Scientist: A helix glutamine stands out at this site, met by both CDR1 and CDR2 of our nanobody. It belongs to a Burkholderiaceae protein with a lysozyme inhibitor LprI-like N-terminal domain.

The target: MQTHTFATSFDCSQASHADEAAICHDPGLAAMDRRLAQLYVAALQTVSDPESLRQSESDWFATRHQCGQNLDCLRRAYGERIGQFVGSLGSKPLLPGDGK

The starting nanobody: QVQLQESGGGSVQAGGSLTLSCAASGYTYSIATMGWFRQAPGKENEGVAAIFIALDKTTYADSVKGRFTISRDNAKDTVYLRMNSLKPEDTAIYYCASQTMRRSSPEPYYYWGQGTQVTVSS

Colleague: That is the target's Gln38. Numbering runs sequentially along each chain, without an antibody scheme. All structures and binding outcomes here are computed, not measured.

Scientist: Substitutions are always in the nanobody, and the best design so far is the template. What about Phe52→Leu/Ala54→Thr? In CDR2, Phe52 touches target Ala42 and Gln45, and Ala54 touches Gln38 and Leu39.

Colleague: It is predicted to bind worse, with no reliable pose. Losing the aromatic ring may matter, but the two effects are inseparable.

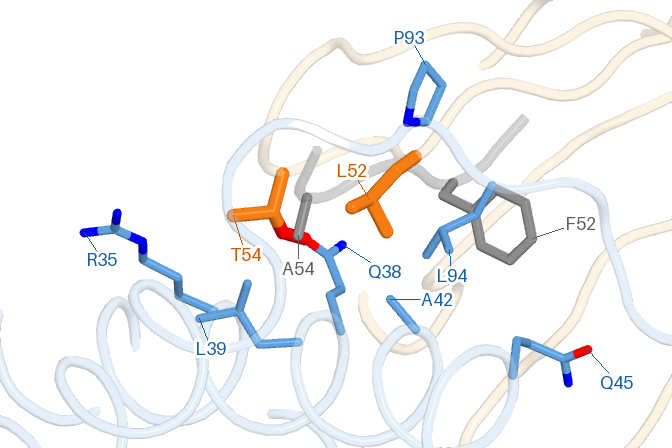
Phe52→Leu/Ala54→Thr near target Gln38 and Ala42, with old side chains gray, new ones orange and target residues blue. The close-ups each come from a single predicted structure, whose polar contacts are dashed; the text counts only contacts that most of the models share.

Scientist: And Tyr27→Phe/Thr33→Ile/Thr59→Lys? In CDR1, Tyr27 hydrogen-bonds to the target backbone at Thr8 and Phe10, and Thr33 grazes Val41. CDR2's Thr59 meets target Leu94.

Colleague: This is predicted to bind worse, and its placement is uncertain. Removing three hydroxyls could cost hydrogen bonds, including Tyr27's.

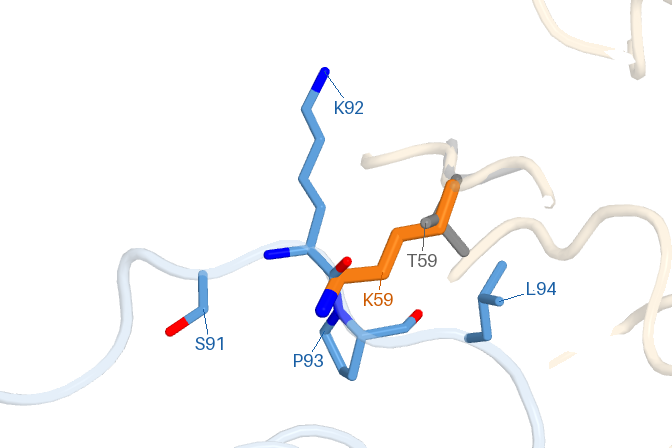
Thr59→Lys overlaid on the template pose near target Lys92 and Leu94.

Scientist: Tyr27→Val/Ser104→Met/Pro106→Tyr changes Tyr27 again. In CDR3, Ser104 hydrogen-bonds to target Glu20 and Arg64, and Pro106's backbone to Tyr40.

Colleague: The design is predicted to bind worse. No dependable pose emerges, perhaps because polar contacts and proline's rigidity go together.

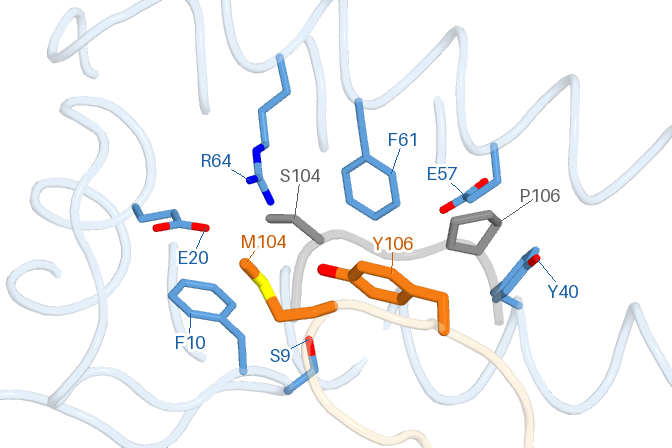
Ser104→Met/Pro106→Tyr near target Glu20, Tyr40 and Arg64.

Scientist: How does Ala54→Leu/Ser105→Thr/Tyr110→Gln fare? Ala54 adjoins target Gln38. In CDR3, Ser105 brushes target Phe61 and Tyr110 has no consistent partner.

Colleague: It is predicted to bind worse, without a settled pose. Leucine might be too long beside the helix.

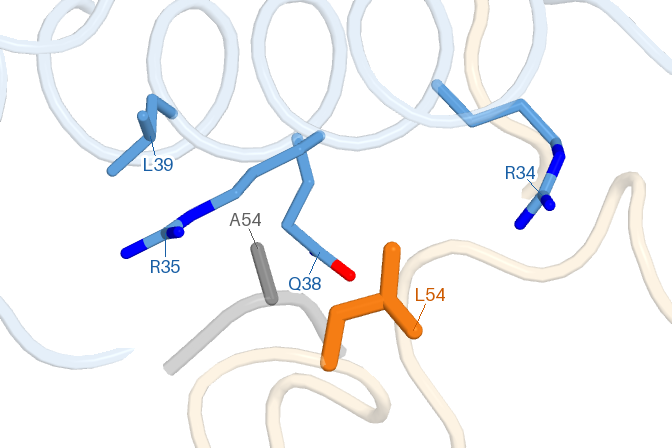
Ala54→Leu near target Arg34, Gln38 and Leu39.

Scientist: Consider Thr59→Trp/Ser105→Met/Pro106→Val. The old residues meet target Leu94, Phe61 and Tyr40 respectively.

Colleague: That combination is predicted to bind worse and cannot be placed reliably. Tryptophan's bulk or an altered CDR3 bend could be responsible.

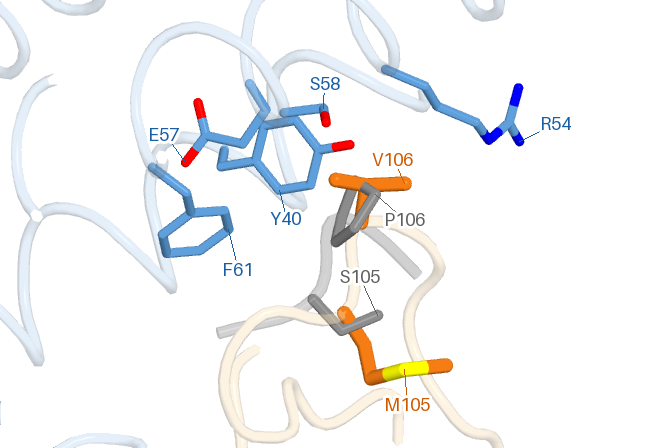
Ser105→Met/Pro106→Val near target Tyr40, Arg54 and Phe61.

Scientist: What of Phe52→Met/Thr58→Val/Arg103→Tyr? Phe52 touches target Ala42, CDR2's Thr58 has no regular contact, and CDR3's Arg103 reaches target Phe10, Gln14 and Glu20.

Colleague: It is predicted to bind worse, with an unresolved pose. Removing a positive charge beside the target's glutamate is one plausible cost.

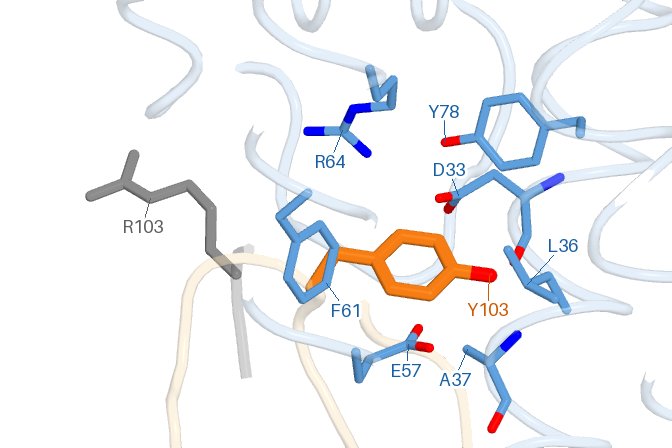
Arg103→Tyr overlaid on the template pose near target Glu57, Phe61 and Arg64.

Scientist: Take Gln99→Phe/Ser105→Leu. CDR3's Gln99 touches target Val41 and hydrogen-bonds to Gln45, while Ser105 skims Phe61.

Colleague: This one is predicted to bind better and becomes the template. Phe99 covers target Ala37, Gln38 and Val41, while Leu105 remains marginal. The pose shifts, costing Tyr27 its hydrogen bonds but giving Ile53 a backbone bond to target Gln38. Broader contact along the helix may explain the gain.

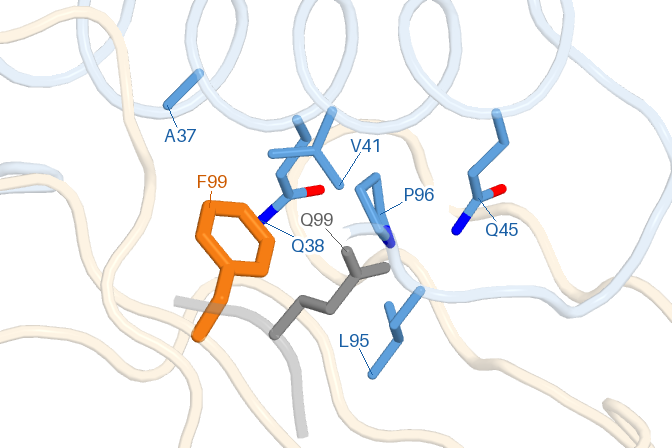
Gln99→Phe near target Ala37, Gln38 and Val41.

Scientist: And Met101→Gln/Ser104→Gly? CDR3's Met101 lies against target Ser9 and Tyr40, pairing backbones with Ser9. Ser104 bonds to target Glu20 and Arg64.

Colleague: It is predicted to bind far worse, leaving no trustworthy pose. Glycine lacks the bridging hydroxyl, and glutamine may suit methionine's niche poorly.

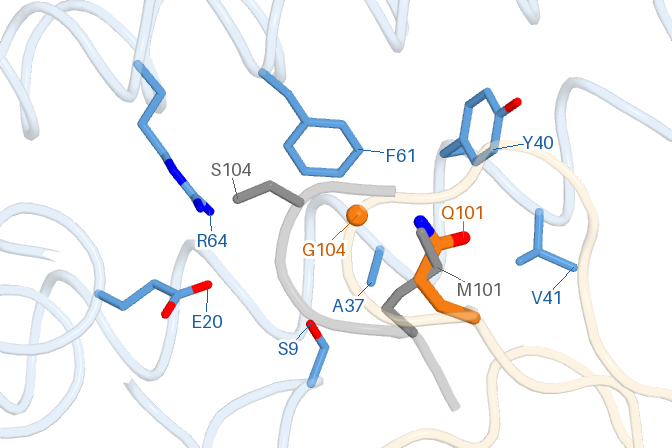
Met101→Gln/Ser104→Gly near target Ser9, Glu20, Tyr40 and Arg64.

Scientist: What happens with Ala32→Leu/Leu105→Ser? CDR1's Ala32 bonds through its backbone to target Gln38, and Leu105 hardly reaches Phe61.

Colleague: It is predicted to bind about the same, so the template stays. Leu32 keeps the bond and reaches target Ser9 and Arg34, while Phe52 loses target Ala42. These changes may offset each other.

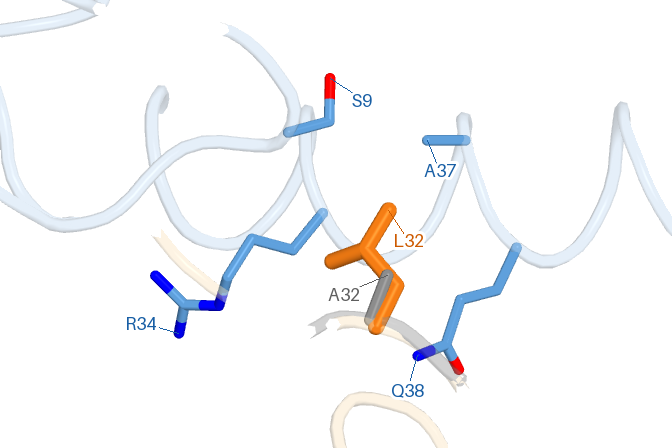
Ala32→Leu near target Ser9, Arg34 and Gln38.

Scientist: How about Phe52→Ser/Phe99→Glu? Both rings rest against target Gln38, with Phe52 also on Ala42 and Phe99 on Val41.

Colleague: The pair is predicted to bind far worse and has no convincing pose. It strips two rings from the helix and may strand a charge beside nonpolar residues.

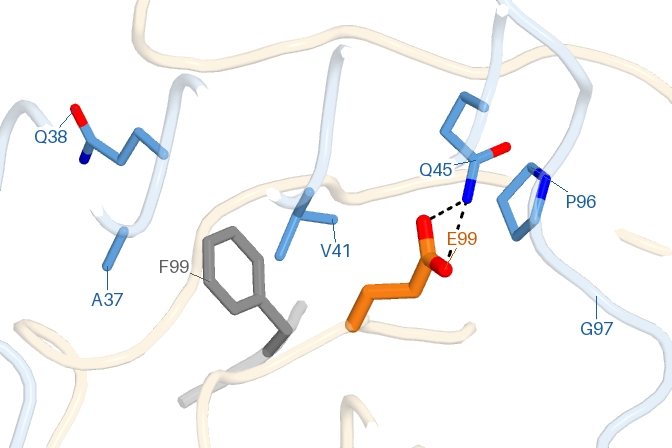
Phe99→Glu near target Ala37, Gln38 and Val41.

Scientist: In Thr33→Leu/Tyr110→Asp, the old residues only graze the target, at Gln38 and Leu44 respectively.

Colleague: This design is predicted to bind far worse, with no clear placement. Such light contacts don't explain the loss.

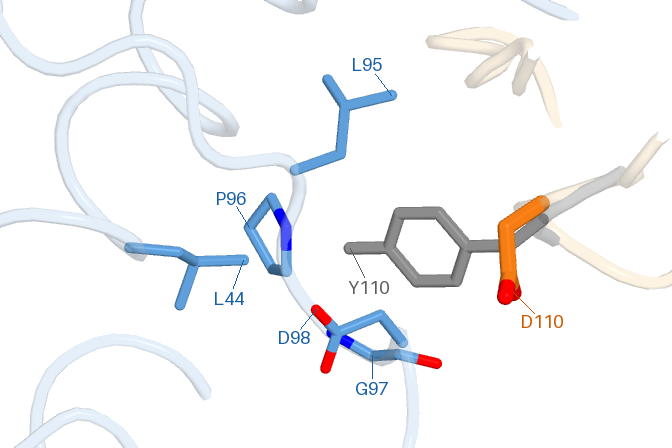
Tyr110→Asp overlaid on the template pose near target Leu44 and Asp98.

Scientist: And Ala32→Lys/Phe52→Asn, where both old residues contact target Gln38?

Colleague: It is predicted to bind far worse, and the pose is doubtful. The ring is lost, and lysine might be repelled by target Arg34.

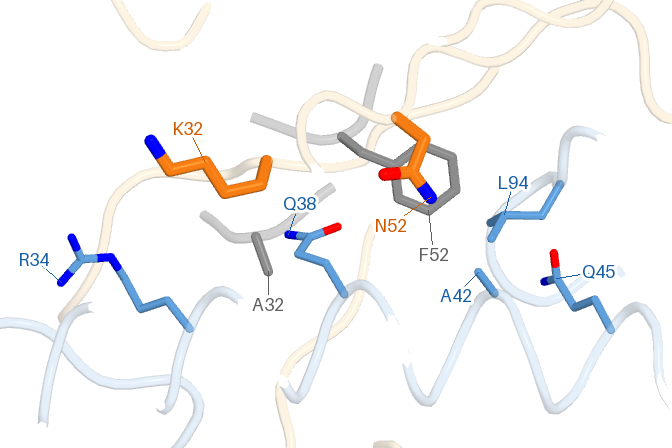
Ala32→Lys/Phe52→Asn near target Arg34, Gln38 and Ala42.

Scientist: What about Ala32→Arg/Ser98→Ile/Tyr110→His? Ala32 bonds to target Gln38, CDR3's Ser98 has no stable partner, and Tyr110 brushes target Leu44.

Colleague: These together are predicted to bind far worse, without a credible pose. Positive charge at binder position 32 is again a suspect, though never isolated.

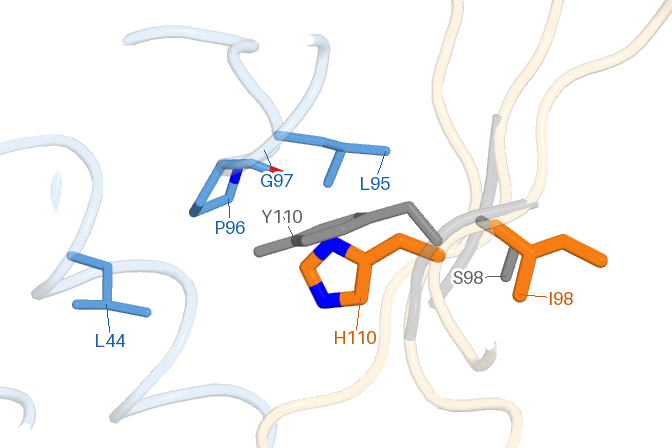
Ser98→Ile/Tyr110→His overlaid on the template pose near target Leu44 and Pro96.

Scientist: Consider Leu55→Ile/Phe99→Glu/Leu105→Ser. CDR2's Leu55 contacts target Arg35, Gln38 and Leu39, Phe99 covers Val41, and Leu105 skims Phe61.

Colleague: It is predicted to bind far worse and finds no firm pose. Ser105 was tolerated earlier, so Glu99 or Ile55 seems the likelier cause.

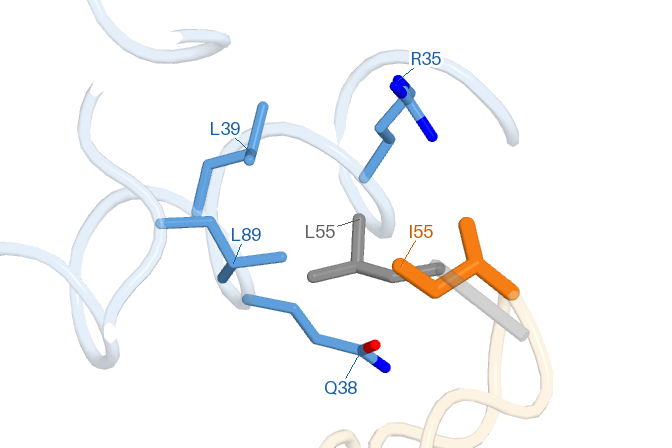
Leu55→Ile overlaid on the template pose near target Arg35, Gln38 and Leu39.

Scientist: And Met101→Ile/Tyr110→Gln? Met101 sits against target Ser9 and Tyr40, with Tyr110 at the edge of Leu44.

Colleague: This is predicted to bind far worse, with uncertain placement. The niche may need methionine's flexible, nonpolar chain, though Gln110 clouds that reading.

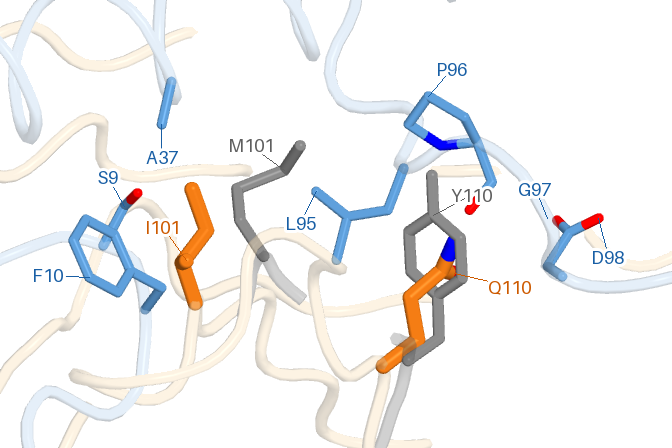
Met101→Ile/Tyr110→Gln near target Ser9, Phe10 and Pro96.

Scientist: How does Gly35→Phe/Glu107→Leu do? Gly35, closing CDR1, has no persistent contact, while CDR3's Glu107 forms a salt bridge with target Arg54.

Colleague: It is predicted to bind far worse, lacking a reliable pose. Leucine cannot form that bridge, and phenylalanine may crowd the nanobody's fold.

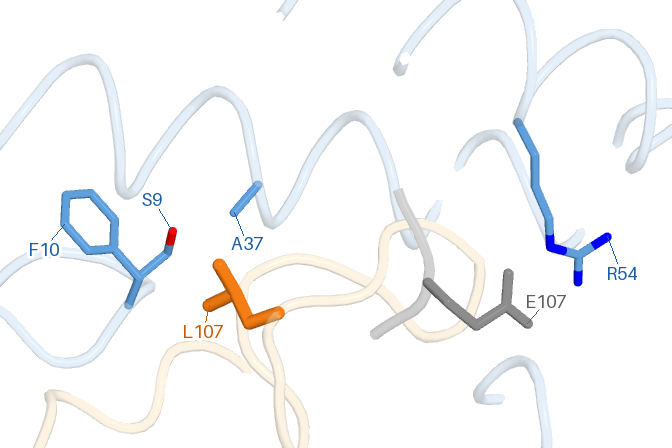
Glu107→Leu near target Phe10 and Arg54.

Scientist: What of Tyr29→Asp/Ala32→Leu/Phe99→Gln? CDR1's Tyr29 touches target Phe10 and Asp11, Ala32 bonds to Gln38, and Phe99 spans Ala37, Gln38 and Val41.

Colleague: The design is predicted to bind better and takes over as template. In a shifted pose, Asp29 meets target Ala7, Leu32 meets Ser9 and Ala37, and Gln99 keeps Val41. Binder Ser30 also settles against target Ser9 and Phe10. CDR1 may fit better as a whole, since Leu32 brought no gain in its earlier pairing. Evidently Phe99 is dispensable here.

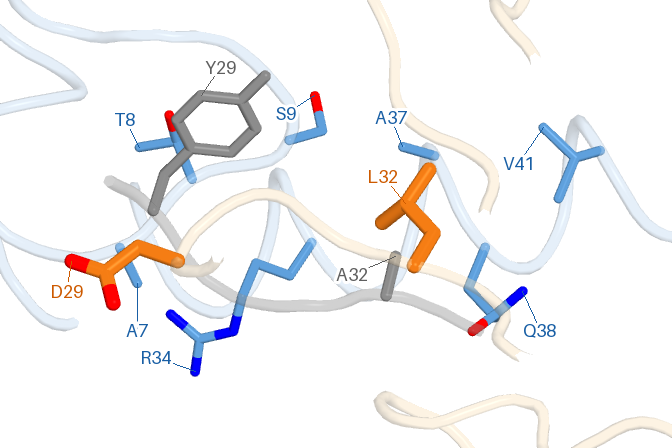
Tyr29→Asp/Ala32→Leu near target Ala7, Ser9 and Ala37.

Scientist: Take Phe52→Arg/Thr100→Ser/Tyr110→Phe. Phe52 contacts target Gln38, Ala42 and Leu94, CDR3's Thr100 grazes Ser9, and Tyr110 now lies on Gly99 and Lys100.

Colleague: It is predicted to bind far worse. The pose moves, and Arg52 gains a hydrogen bond to target Gln45 but leaves Leu94. Ser100 stays marginal, Phe110 has no lasting contact, and framework Phe37 loses target Asp98 and Gly99. A loosened hold on the target's C-terminal tail probably outweighs the new bond.

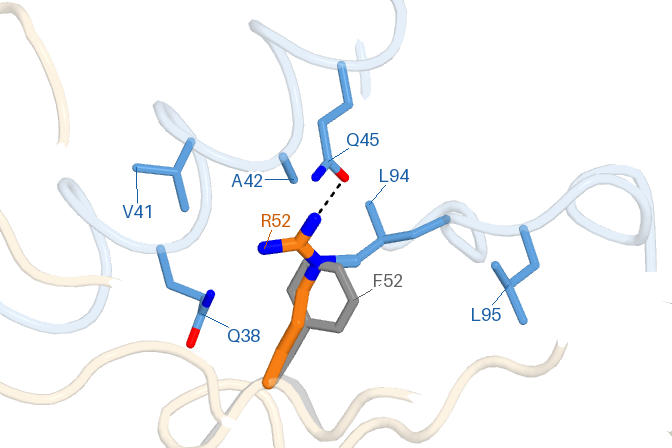
Phe52→Arg near target Gln38, Gln45 and Leu94.

Scientist: And Ile53→Leu/Ala54→Val/Tyr110→Trp? Both CDR2 residues bond through their backbones to target Gln38, Ala54 also touches Arg34, and Tyr110 rests on Gly99 and Lys100.

Colleague: This is predicted to bind better and becomes the template. Leu53 and Val54 preserve those contacts, while Trp110 keeps its packing and adds a hydrogen bond to the target's Lys100 backbone. A firmer grip on the tail may help, though no substitution earns the credit alone.

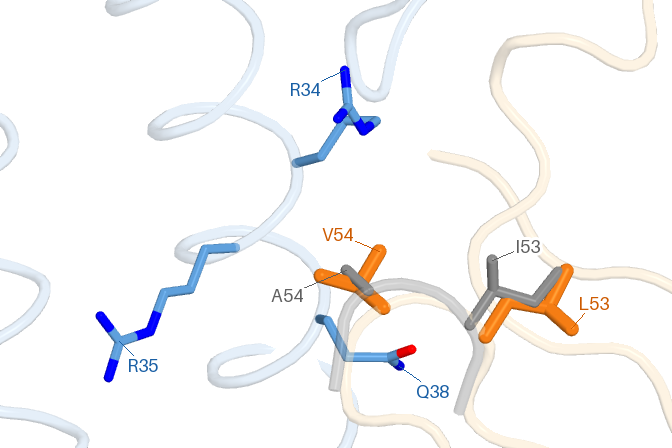
Ile53→Leu/Ala54→Val near target Arg34, Arg35 and Gln38.

Scientist: Which design is best overall?

Colleague: That last one, carrying Tyr29→Asp/Ala32→Leu/Ile53→Leu/Ala54→Val/Ser105→Leu/Tyr110→Trp. It is predicted to bind far better than the start, with a confidently modelled interface.

Its sequence: QVQLQESGGGSVQAGGSLTLSCAASGYTDSILTMGWFRQAPGKENEGVAAIFLVLDKTTYADSVKGRFTISRDNAKDTVYLRMNSLKPEDTAIYYCASQTMRRSLPEPYWYWGQGTQVTVSS

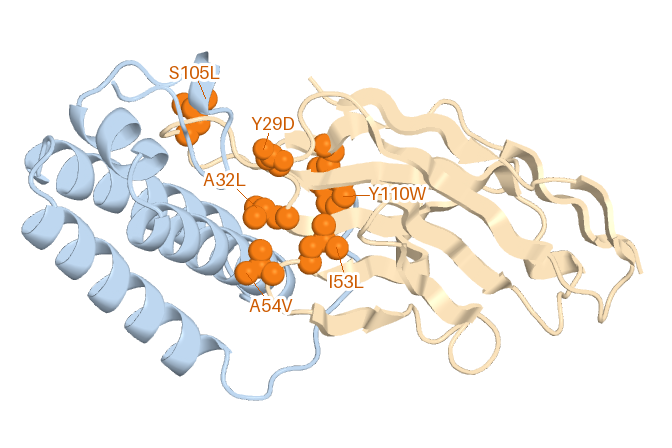
The final complex, with the target pale blue, the binder pale orange and side chains that differ from the start as orange spheres.

Scientist: What does this target want from a binder?

Colleague: The predictions favor surrounding target Gln38 with hydrogen bonds from binder Thr33 and the backbones of Leu53 and Val54, plus nonpolar packing from Phe52 and Leu55. Along the target's N-terminal loop, they favor Ser30's hydrogen bonding, Leu32's packing and Met101's flexible chain.

In CDR3, they favor positively charged Arg103 against target Glu20, Ser104's small hydroxyl between Glu20 and Arg64, and rigid Pro106 beside Tyr40. The target's tail suits binder Thr59 and the aromatic Phe37, Trp110 and Trp112.

They disfavor replacing binder Phe52, Met101, Arg103, Ser104 or Pro106, and placing positive charge at 32, negative charge at 99 or smaller side chains at 110. Because substitutions always come in groups, each of these preferences remains an inference.